# Mutating an antibody Fv against a death domain-containing protein

The binder covered a mostly helical surface on a death domain-containing protein from Percomorphaceae, where nonpolar side chains lay among charged ones.

Target sequence: MSTDVPAVPPRPNGDDCRLPDSVLQNVPSDRELSRLASRLGAEWEMVLLDLGVSAEALYRCRSDHSLNTQAAALASLVLWRRSEGRKATLGRLLRSLEAAGVHPSVLEDAVMC

Starting Fv: VH: EVQLVESGGGLVQPGGSLRLSCAASEFTDDFHYASWVRQAPGKGLEWVSVIFRRGATAYADSVKGRFTISRDSSKNTLYLQMNSLRAEDTAVYYCARSETYDGLEYWGQGTLVTVSS VL: DIQMTQPPSPLFASVGDRVTITCRASQSISNYLAWYQQKPGKAPKLLIYKASSLQSGVPSRFSGSGSETEFTLTISSLQPDDFATYYCQQNLSLPLTFGQGTKVEIK

In silico complex, binder last:
């Protein structure tokens, strides 16, 4: 059993957002994925590969949205959610984002704001 | 301590096949990806293939369609199936793994593949 | 594909020198860059990840800096153990490309 305290930096002006375990078991909505895609940087490919989206599917999303990284990332996230169904949880997403070095606040902001 | 041991290298003729194995001393739930990286004699490092923790795979263009990366979790083993081998595939093949995407933390000592008539 | 360019080899240096090795990416890779050291007959060893983070067990004389397209590895005071070839690698997007390597040789 881990006693780790998640490292979540405060927002500007001292706000501190953390997602409770009950929320992490939910499948993200279209709105949450859209907001995540708008905040996610260049690391979106590695995140999606970690989540299990095939390189071929990512190539297609990149080709379909070649001038818009945000749209490519969103299309790939939607594909992931569709392919995984109930297993496409915010918790899985958080762990893959952490593996790619994405700060937890990126997901927290997408969900809570 | 994680130790990686490659095996299966050797001399093979052009057009032949070979399967490399990489045995790990232990696996953890934090395993994120594993890779094959090769180095031709006197040359630099070249990424060959990766498998991610949920099974997504990717390949360098030079080997796509000829090489297949796979793993067997029950045996803590990573594989590289190499078909239609060419002289330019001659290299030392390293397996490497990482718990994050940030870099390849653990490396085997390599196995030599020589493709020659 | 993102191409990684390192300076021509070899780079000649003496023990005690400050050594700087550069790496340029053909497009922005943010800070998703790793540095490896390799000695003849040995596997590569990870030195630096995320452009500037020192891997556990690596001596503090090694440091990394840079972002986007320009990166440097610095050895503050070269030691005999540091004569080796150094590779940069981008790990932002597939294919995961290496630079061609920079060999540090005794002057």
């Amino acid at each position: 059993m881990s006693t780790d305290v998640p490292a979540v930096p405060p927002r500007p002006n001292g706000d501190d957002c953390r997602l409770p375990d009950s929320v992490l078991q939910n499948v993200p909505s279209d709105r949450e994925l859209s907001r995540l895609a708008s905040r996610l940087g260049a690391e979106w490919e590695m995140v999606l590969l970690d989540l299990g989206v095939s390189a071929e599917a990512l190539y297609r999303c990149r080709s379909d949205h070649s001038l818009n990284t945000q749209a490519a990332a969103l299309a790939s996230l939607v594909l992931w959610r569709r392919s995984e169904g109930r297993k496409a949880t915010l918790g899985r997403l958080l762990r893959s984002l952490e593996a790619a070095g994405v700060h937890p606040s990126v997901l927290e902001d997408a969900v809570m704001c | 301590e994680v130790q990686l041991v490659e095996s299966g290298g050797g001399l093979v003729q052009p057009g032949g096949s070979l399967r490399l194995s990489c045995a790990a001393s232990e696996f953890t739930d934090d395993f994120h990806y594993a890779s094959w990286v090769r180095q031709a004699p006197g040359k630099g490092l070249e990424w060959v293939s990766v498998i991610f923790r949920r099974g997504a795979t990717a390949y360098a263009d030079s080997v796509k369609g000829r090489f297949t990366i796979s793993r067997d979790s029950s045996k803590n083993t990573l594989y590289l199936q190499m078909n239609s081998l060419r002289a330019e595939d001659t290299a030392v093949y390293y397996c490497a793994r990482s718990e994050t995407y940030d870099g390849l933390e653990y490396w085997g000592q390599g196995t030599l593949v020589t493709v020659s008539s | 594909d993102i191409q990684m360019t390192q300076p021509p080899s070899p780079l000649f240096a003496s023990v005690g020198d400050r050594v700087t090795i550069t790496c340029r990416a053909s497009q922005s890779i943010s800070n998703y860059l790793a540095w490896y050291q390799q000695k003849p007959g040995k596997a590569p060893k990870l030195l630096i990840y995320k452009a500037s983070s020192l891997q556990s067990g690596v001596p503090s004389r090694f440091s990394g800096s840079g972002s986007e397209t320009e990166f440097t590895l610095t050895i503050s005071s070269l030691q005999p153990d540091d004569f080796a070839t150094y590779y940069c690698q981008q790990n932002l997007s597939l294919p995961l490309t290496f630079g061609q390597g920079t060999k540090v040789e005794i002057k």

Numbering is sequential along each chain and follows no antibody scheme. All structures and binding changes here were computed, not measured.

Initially, heavy-chain F52 rested on target M46, L49 and D50, and heavy-chain Y101 on target M46, A99 and A100. Light-chain Y32 and L92 met target E43. Each design was built from and compared with the best so far, called the template.

## Heavy-chain A to T at position 56

Under this mutation, predicted affinity held steady. In CDR-H2, alanine had rested against target L49 and G52, whereas threonine hydrogen-bonded to their backbone. The bonds may only have repaid the cost of taking a hydroxyl out of water. The template was unchanged.

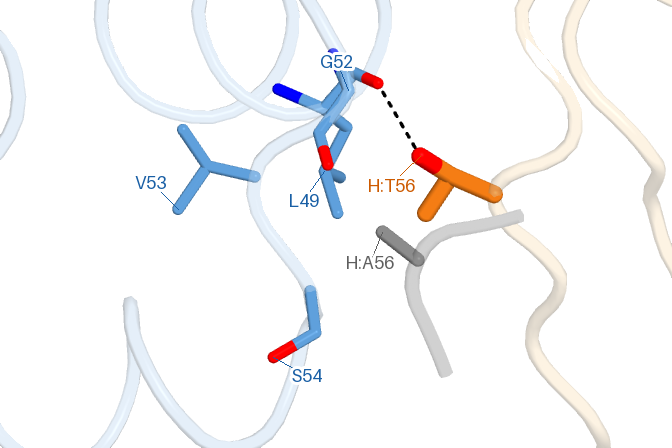
Heavy-chain A to T at position 56 near target L49 and G52, with the old side chain gray, the new one orange and target residues blue. Throughout, dashed lines are the polar contacts of just the one model drawn; the text goes by what most predictions agree on, which may be fewer bonds.

## Heavy-chain R to L at position 53; light-chain K to Y at 50, L to Y at 92 and L to I at 94

There was reason to expect that these mutations made binding weaker, and they were dropped. Heavy-chain R53 had formed a salt bridge with target D50 and a hydrogen bond to S96. Leucine could supply neither and lay against target R95 in a shifted pose. Light-chain Y92 lost target E43, I94 kept target L49, and Y50 stayed marginal. The lost polar bonds were a plausible cause, though not an isolated one.

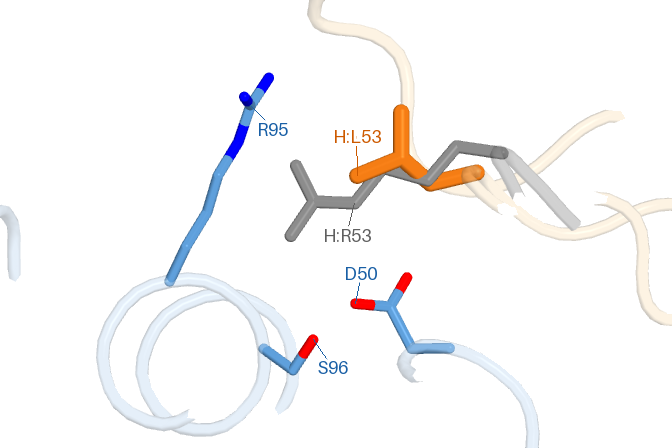
Heavy-chain R to L at position 53, with target D50, R95 and S96.

## Heavy-chain R to Q at position 54 and Y to K at 101

For this pair, modelled binding was steady, so the template stood. Glutamine removed a positive charge beside target R92 and still touched target L51. Lysine gave up the tyrosine's contacts with target M46 and A100, only grazing A99. A gain and a loss may have cancelled.

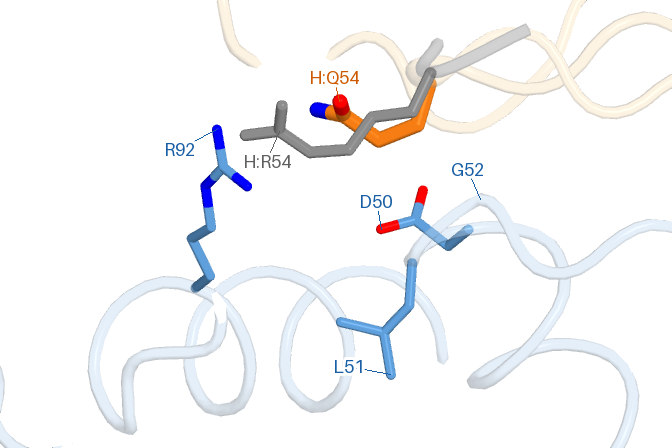
Heavy-chain R to Q at position 54, with target L51, G52 and R92.

## Heavy-chain Y to L at position 101 and L to M at 104

Under these CDR-H3 mutations, predicted affinity went up, and both entered the template. Like tyrosine, leucine covered target M46, A99 and A100, a nonpolar patch suited to its hydrocarbon side chain. A hydrogen bond to the backbone of target M46 gave way to a backbone-to-backbone bond with A99. Position 104 made no lasting contact before or after, although an indirect contribution remained possible.

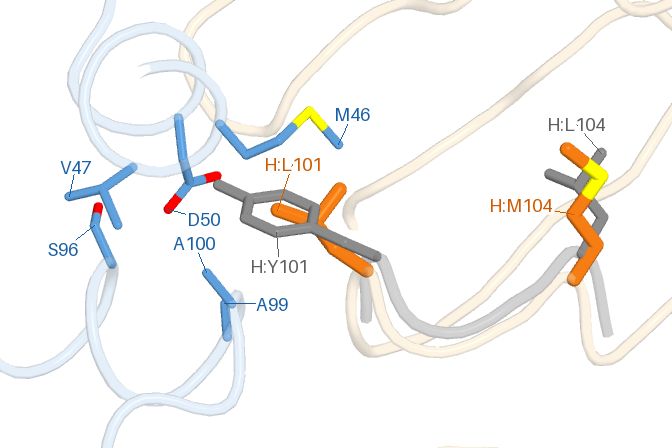
Heavy-chain Y to L at position 101 and L to M at 104, with target M46, A99 and A100.

## Heavy-chain A to V at position 56; light-chain L to R at 94

This pair was expected to make binding far weaker and was discarded. Heavy-chain A56 had touched target L49 and G52, and light-chain L94 target M46 and L49. The design could not be placed reliably, so its contacts were unknown. A charge against that nonpolar patch may have been costly.

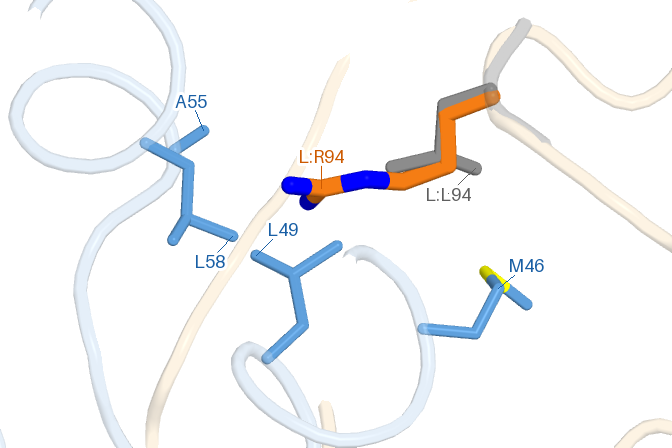
Light-chain L to R at position 94, overlaid on the template's pose near target M46 and L49.

## Heavy-chain L to F at position 101

For phenylalanine, computed binding was steady, and leucine stayed. The ring kept leucine's contacts and added target V47, while heavy-chain H32 replaced Y33 as a partner of target D50. Leucine apparently already supplied enough nonpolar surface.

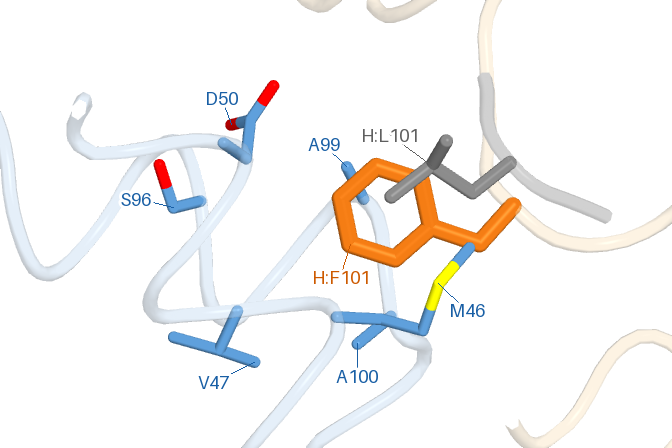
Heavy-chain L to F at position 101, with target M46, V47, D50 and A99.

## Heavy-chain D to S at position 29, A to L at 58 and E to R at 99; light-chain S to T at 53

Under these mutations, predicted affinity rose, and all four were carried forward. Heavy-chain L58 reached target L49 and A55, where alanine had made no lasting contact. The other three positions stayed off the target, and heavy-chain H32 took over from Y33 in hydrogen-bonding to target D50. Added nonpolar burial offered a likely explanation, but the credit could not be assigned to leucine alone.

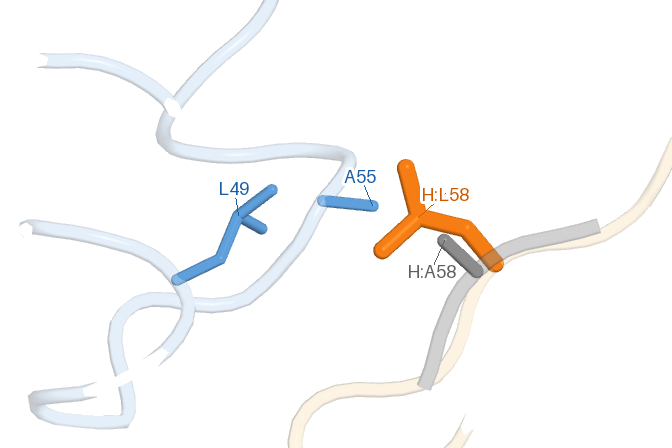
Heavy-chain A to L at position 58, with target L49 and A55.

## Heavy-chain H to Y at position 32 and L to Y at 101

There was reason to expect far weaker binding from the two tyrosines, and neither was kept. Y32 lost histidine's hydrogen bond to target D50 and its contact with R95. The pose shifted, and heavy-chain Y101, R53 and R54 all gained polar bonds to target D50. Those gains evidently did not compensate, though the contacts hardly explained so large a fall.

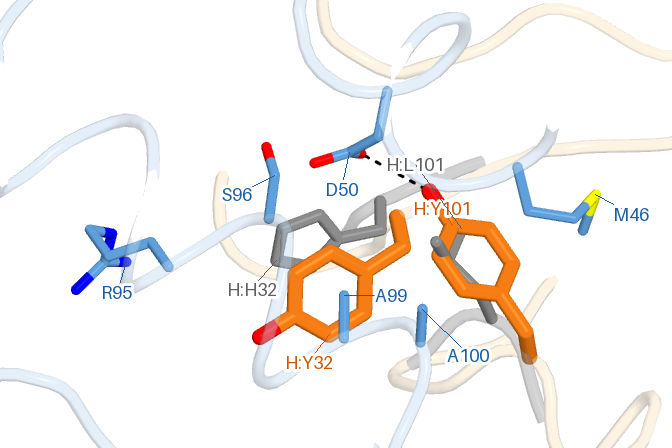
Heavy-chain L to Y at position 101 and H to Y at 32, with target D50, R95 and A99.

## Heavy-chain R to Q at position 53

For glutamine, predicted binding was unchanged, as was the template. Arginine had by now been lying against the like-charged target R95, whereas glutamine hydrogen-bonded to target D50. Heavy-chain H32 lost its contact with target R95, perhaps offsetting the benefit.

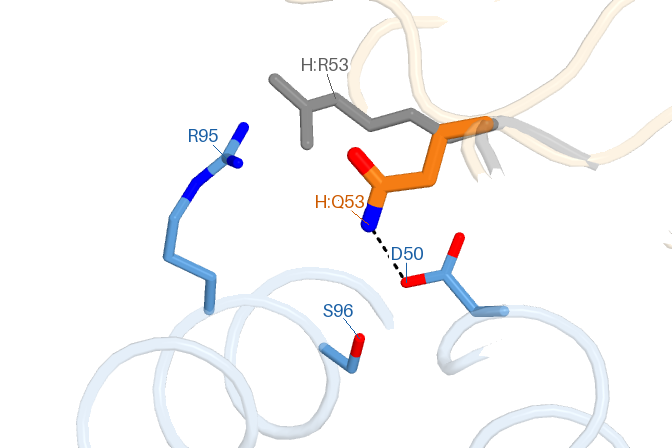
Heavy-chain R to Q at position 53, with target D50 and R95.

## Heavy-chain H to Y at position 32, F to W at 52, L to M at 58 and T to R at 100

Under this set, modelled affinity dropped steeply, and the template stood. The binder sat in a different pose: Y32 lost target D50, and both W52 and M58 left target L49. R100 formed a salt bridge with target E43, where threonine had only brushed target A99. The larger rings may not have fitted the earlier arrangement.

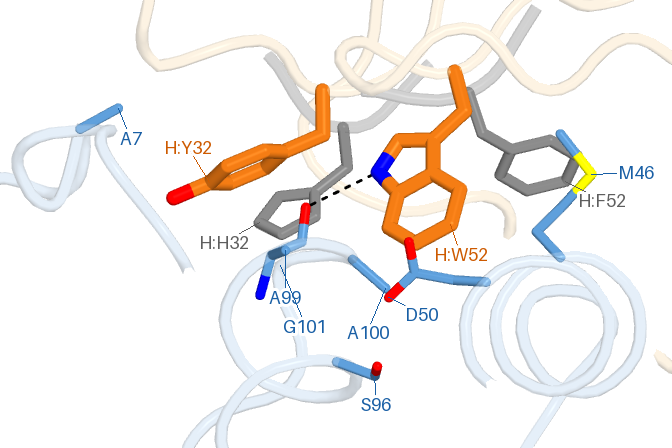
Heavy-chain F to W at position 52 and H to Y at 32 near target M46, D50 and A99, with the old binder overlaid on the new pose.

## Heavy-chain F to N at position 52 and R to W at 54; light-chain Y to N at 32 and N to F at 91

These mutations were expected to weaken binding greatly and were set aside. No dependable pose emerged. Small polar asparagines replaced heavy-chain F52, which had covered target M46 and L49, and light-chain Y32, which had met target E43 and A100. Bulky rings replaced residues near target L51 and M46. Either lost packing or crowding could have been responsible.

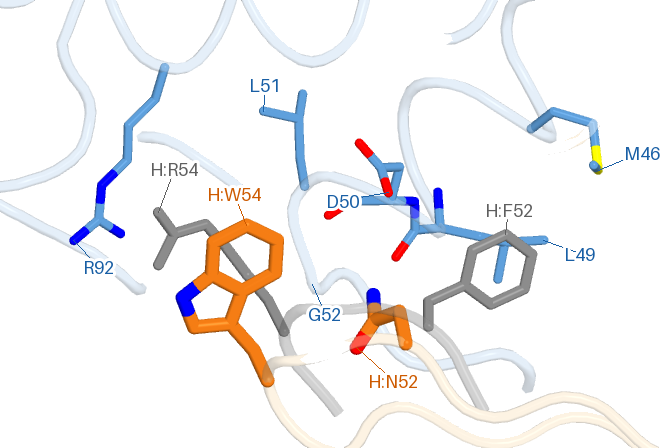
Heavy-chain R to W at position 54 and F to N at 52, overlaid on the template's pose near target M46, L49, L51 and R92.

## Heavy-chain L to F at position 58

For this single mutation, predicted binding was far lower, so leucine remained. Leucine had fitted against target L49 and A55, but with phenylalanine the complex could not be modelled with confidence. Since both are nonpolar, the rigid ring's size or shape was the likely problem.

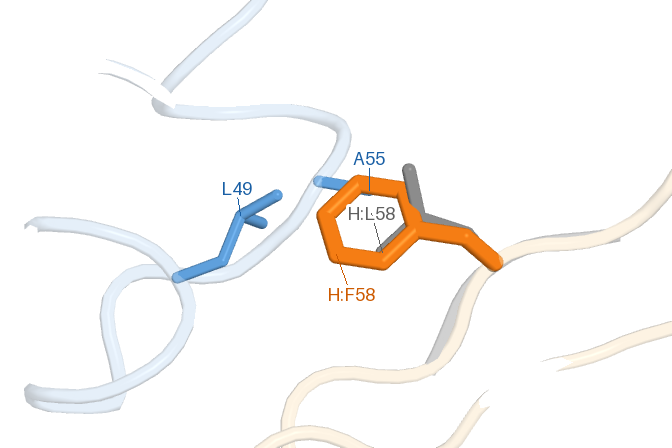
Heavy-chain L to F at position 58, overlaid on the template's pose near target L49 and A55.

## Light-chain N to H at position 91

Under this CDR-L3 mutation, computed affinity held steady, and asparagine stayed. Both side chains only grazed target M46, probably too lightly for the exchange to matter.

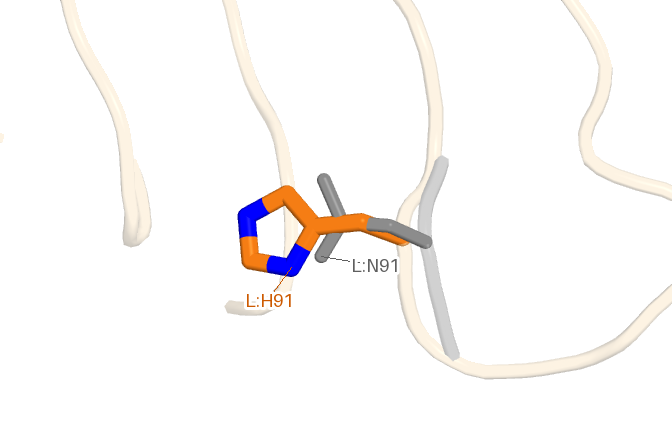
Light-chain N to H at position 91, with no target residue near enough to draw.

## Heavy-chain D to L at position 102

There was reason to expect that this mutation made binding stronger, and it joined the template. Aspartate had skimmed target A99, A100 and G101, which offered no positive charge to pair with. Leucine settled against target A100. As the only mutation, it suggested that this patch preferred a nonpolar neighbour to a carboxylate.

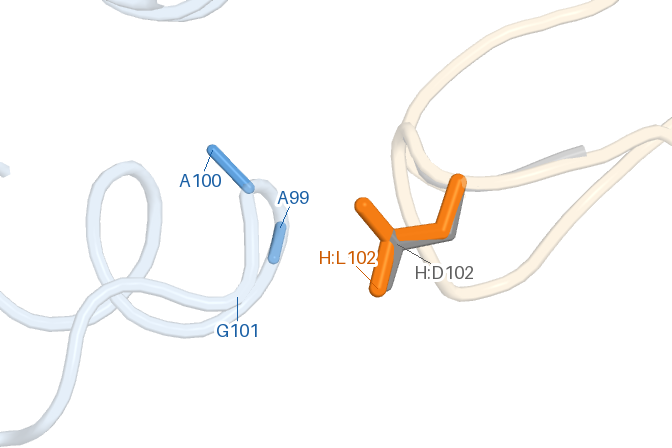
Heavy-chain D to L at position 102, with target A99, A100 and G101.

## Heavy-chain L to V at position 58; light-chain N to S at 91

For this pair, predicted binding was steady, and the template was retained. Valine kept target L49 but lost A55, suggesting that the latter contact was dispensable. Serine, like asparagine, scarcely reached target M46.

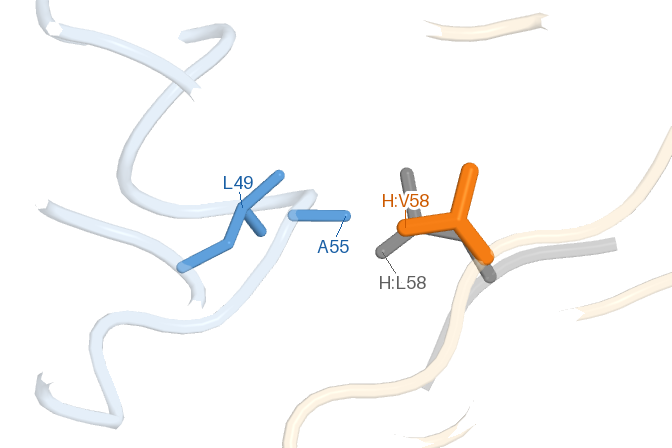
Heavy-chain L to V at position 58, with target L49 and A55.

## What the target wanted from a binder

The best design carried heavy-chain S29, L58, R99, L101, L102 and M104, with light-chain T53. It was predicted to bind far better than the starting Fv, through a confidently modelled interface.

Final Fv: VH: EVQLVESGGGLVQPGGSLRLSCAASEFTSDFHYASWVRQAPGKGLEWVSVIFRRGATLYADSVKGRFTISRDSSKNTLYLQMNSLRAEDTAVYYCARSRTLLGMEYWGQGTLVTVSS VL: DIQMTQPPSPLFASVGDRVTITCRASQSISNYLAWYQQKPGKAPKLLIYKASTLQSGVPSRFSGSGSETEFTLTISSLQPDDFATYYCQQNLSLPLTFGQGTKVEIK

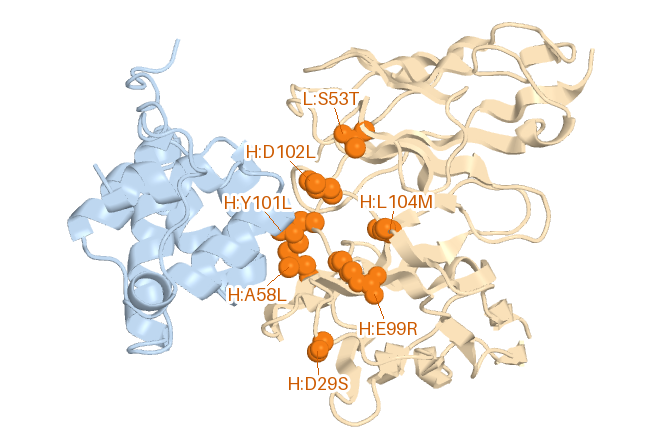
The final complex, with the target pale blue, the binder pale orange and side chains that differ from the start as orange spheres.

The predictions favored nonpolar cover around target M46, L49, A99 and A100. On the heavy chain, this meant keeping F52, with leucine or valine at 58, leucine or phenylalanine at 101, and leucine at 102, the only gain traced to a single mutation. Heavy-chain H32 supplied a polar partner for target D50. Light-chain Y32 and L92 covered target E43, while light-chain L94 met target M46.

Heavy-chain positions 53 and 56 and light-chain 91 tolerated modest polar replacements, but new hydrogen bonds alone promised no gain. The predictions disfavored phenylalanine at heavy-chain 58 most clearly. They also went against combinations that replaced heavy-chain H32 or F52, put leucine at heavy-chain 53 or put arginine at light-chain 94, although none of those mutations was tested alone.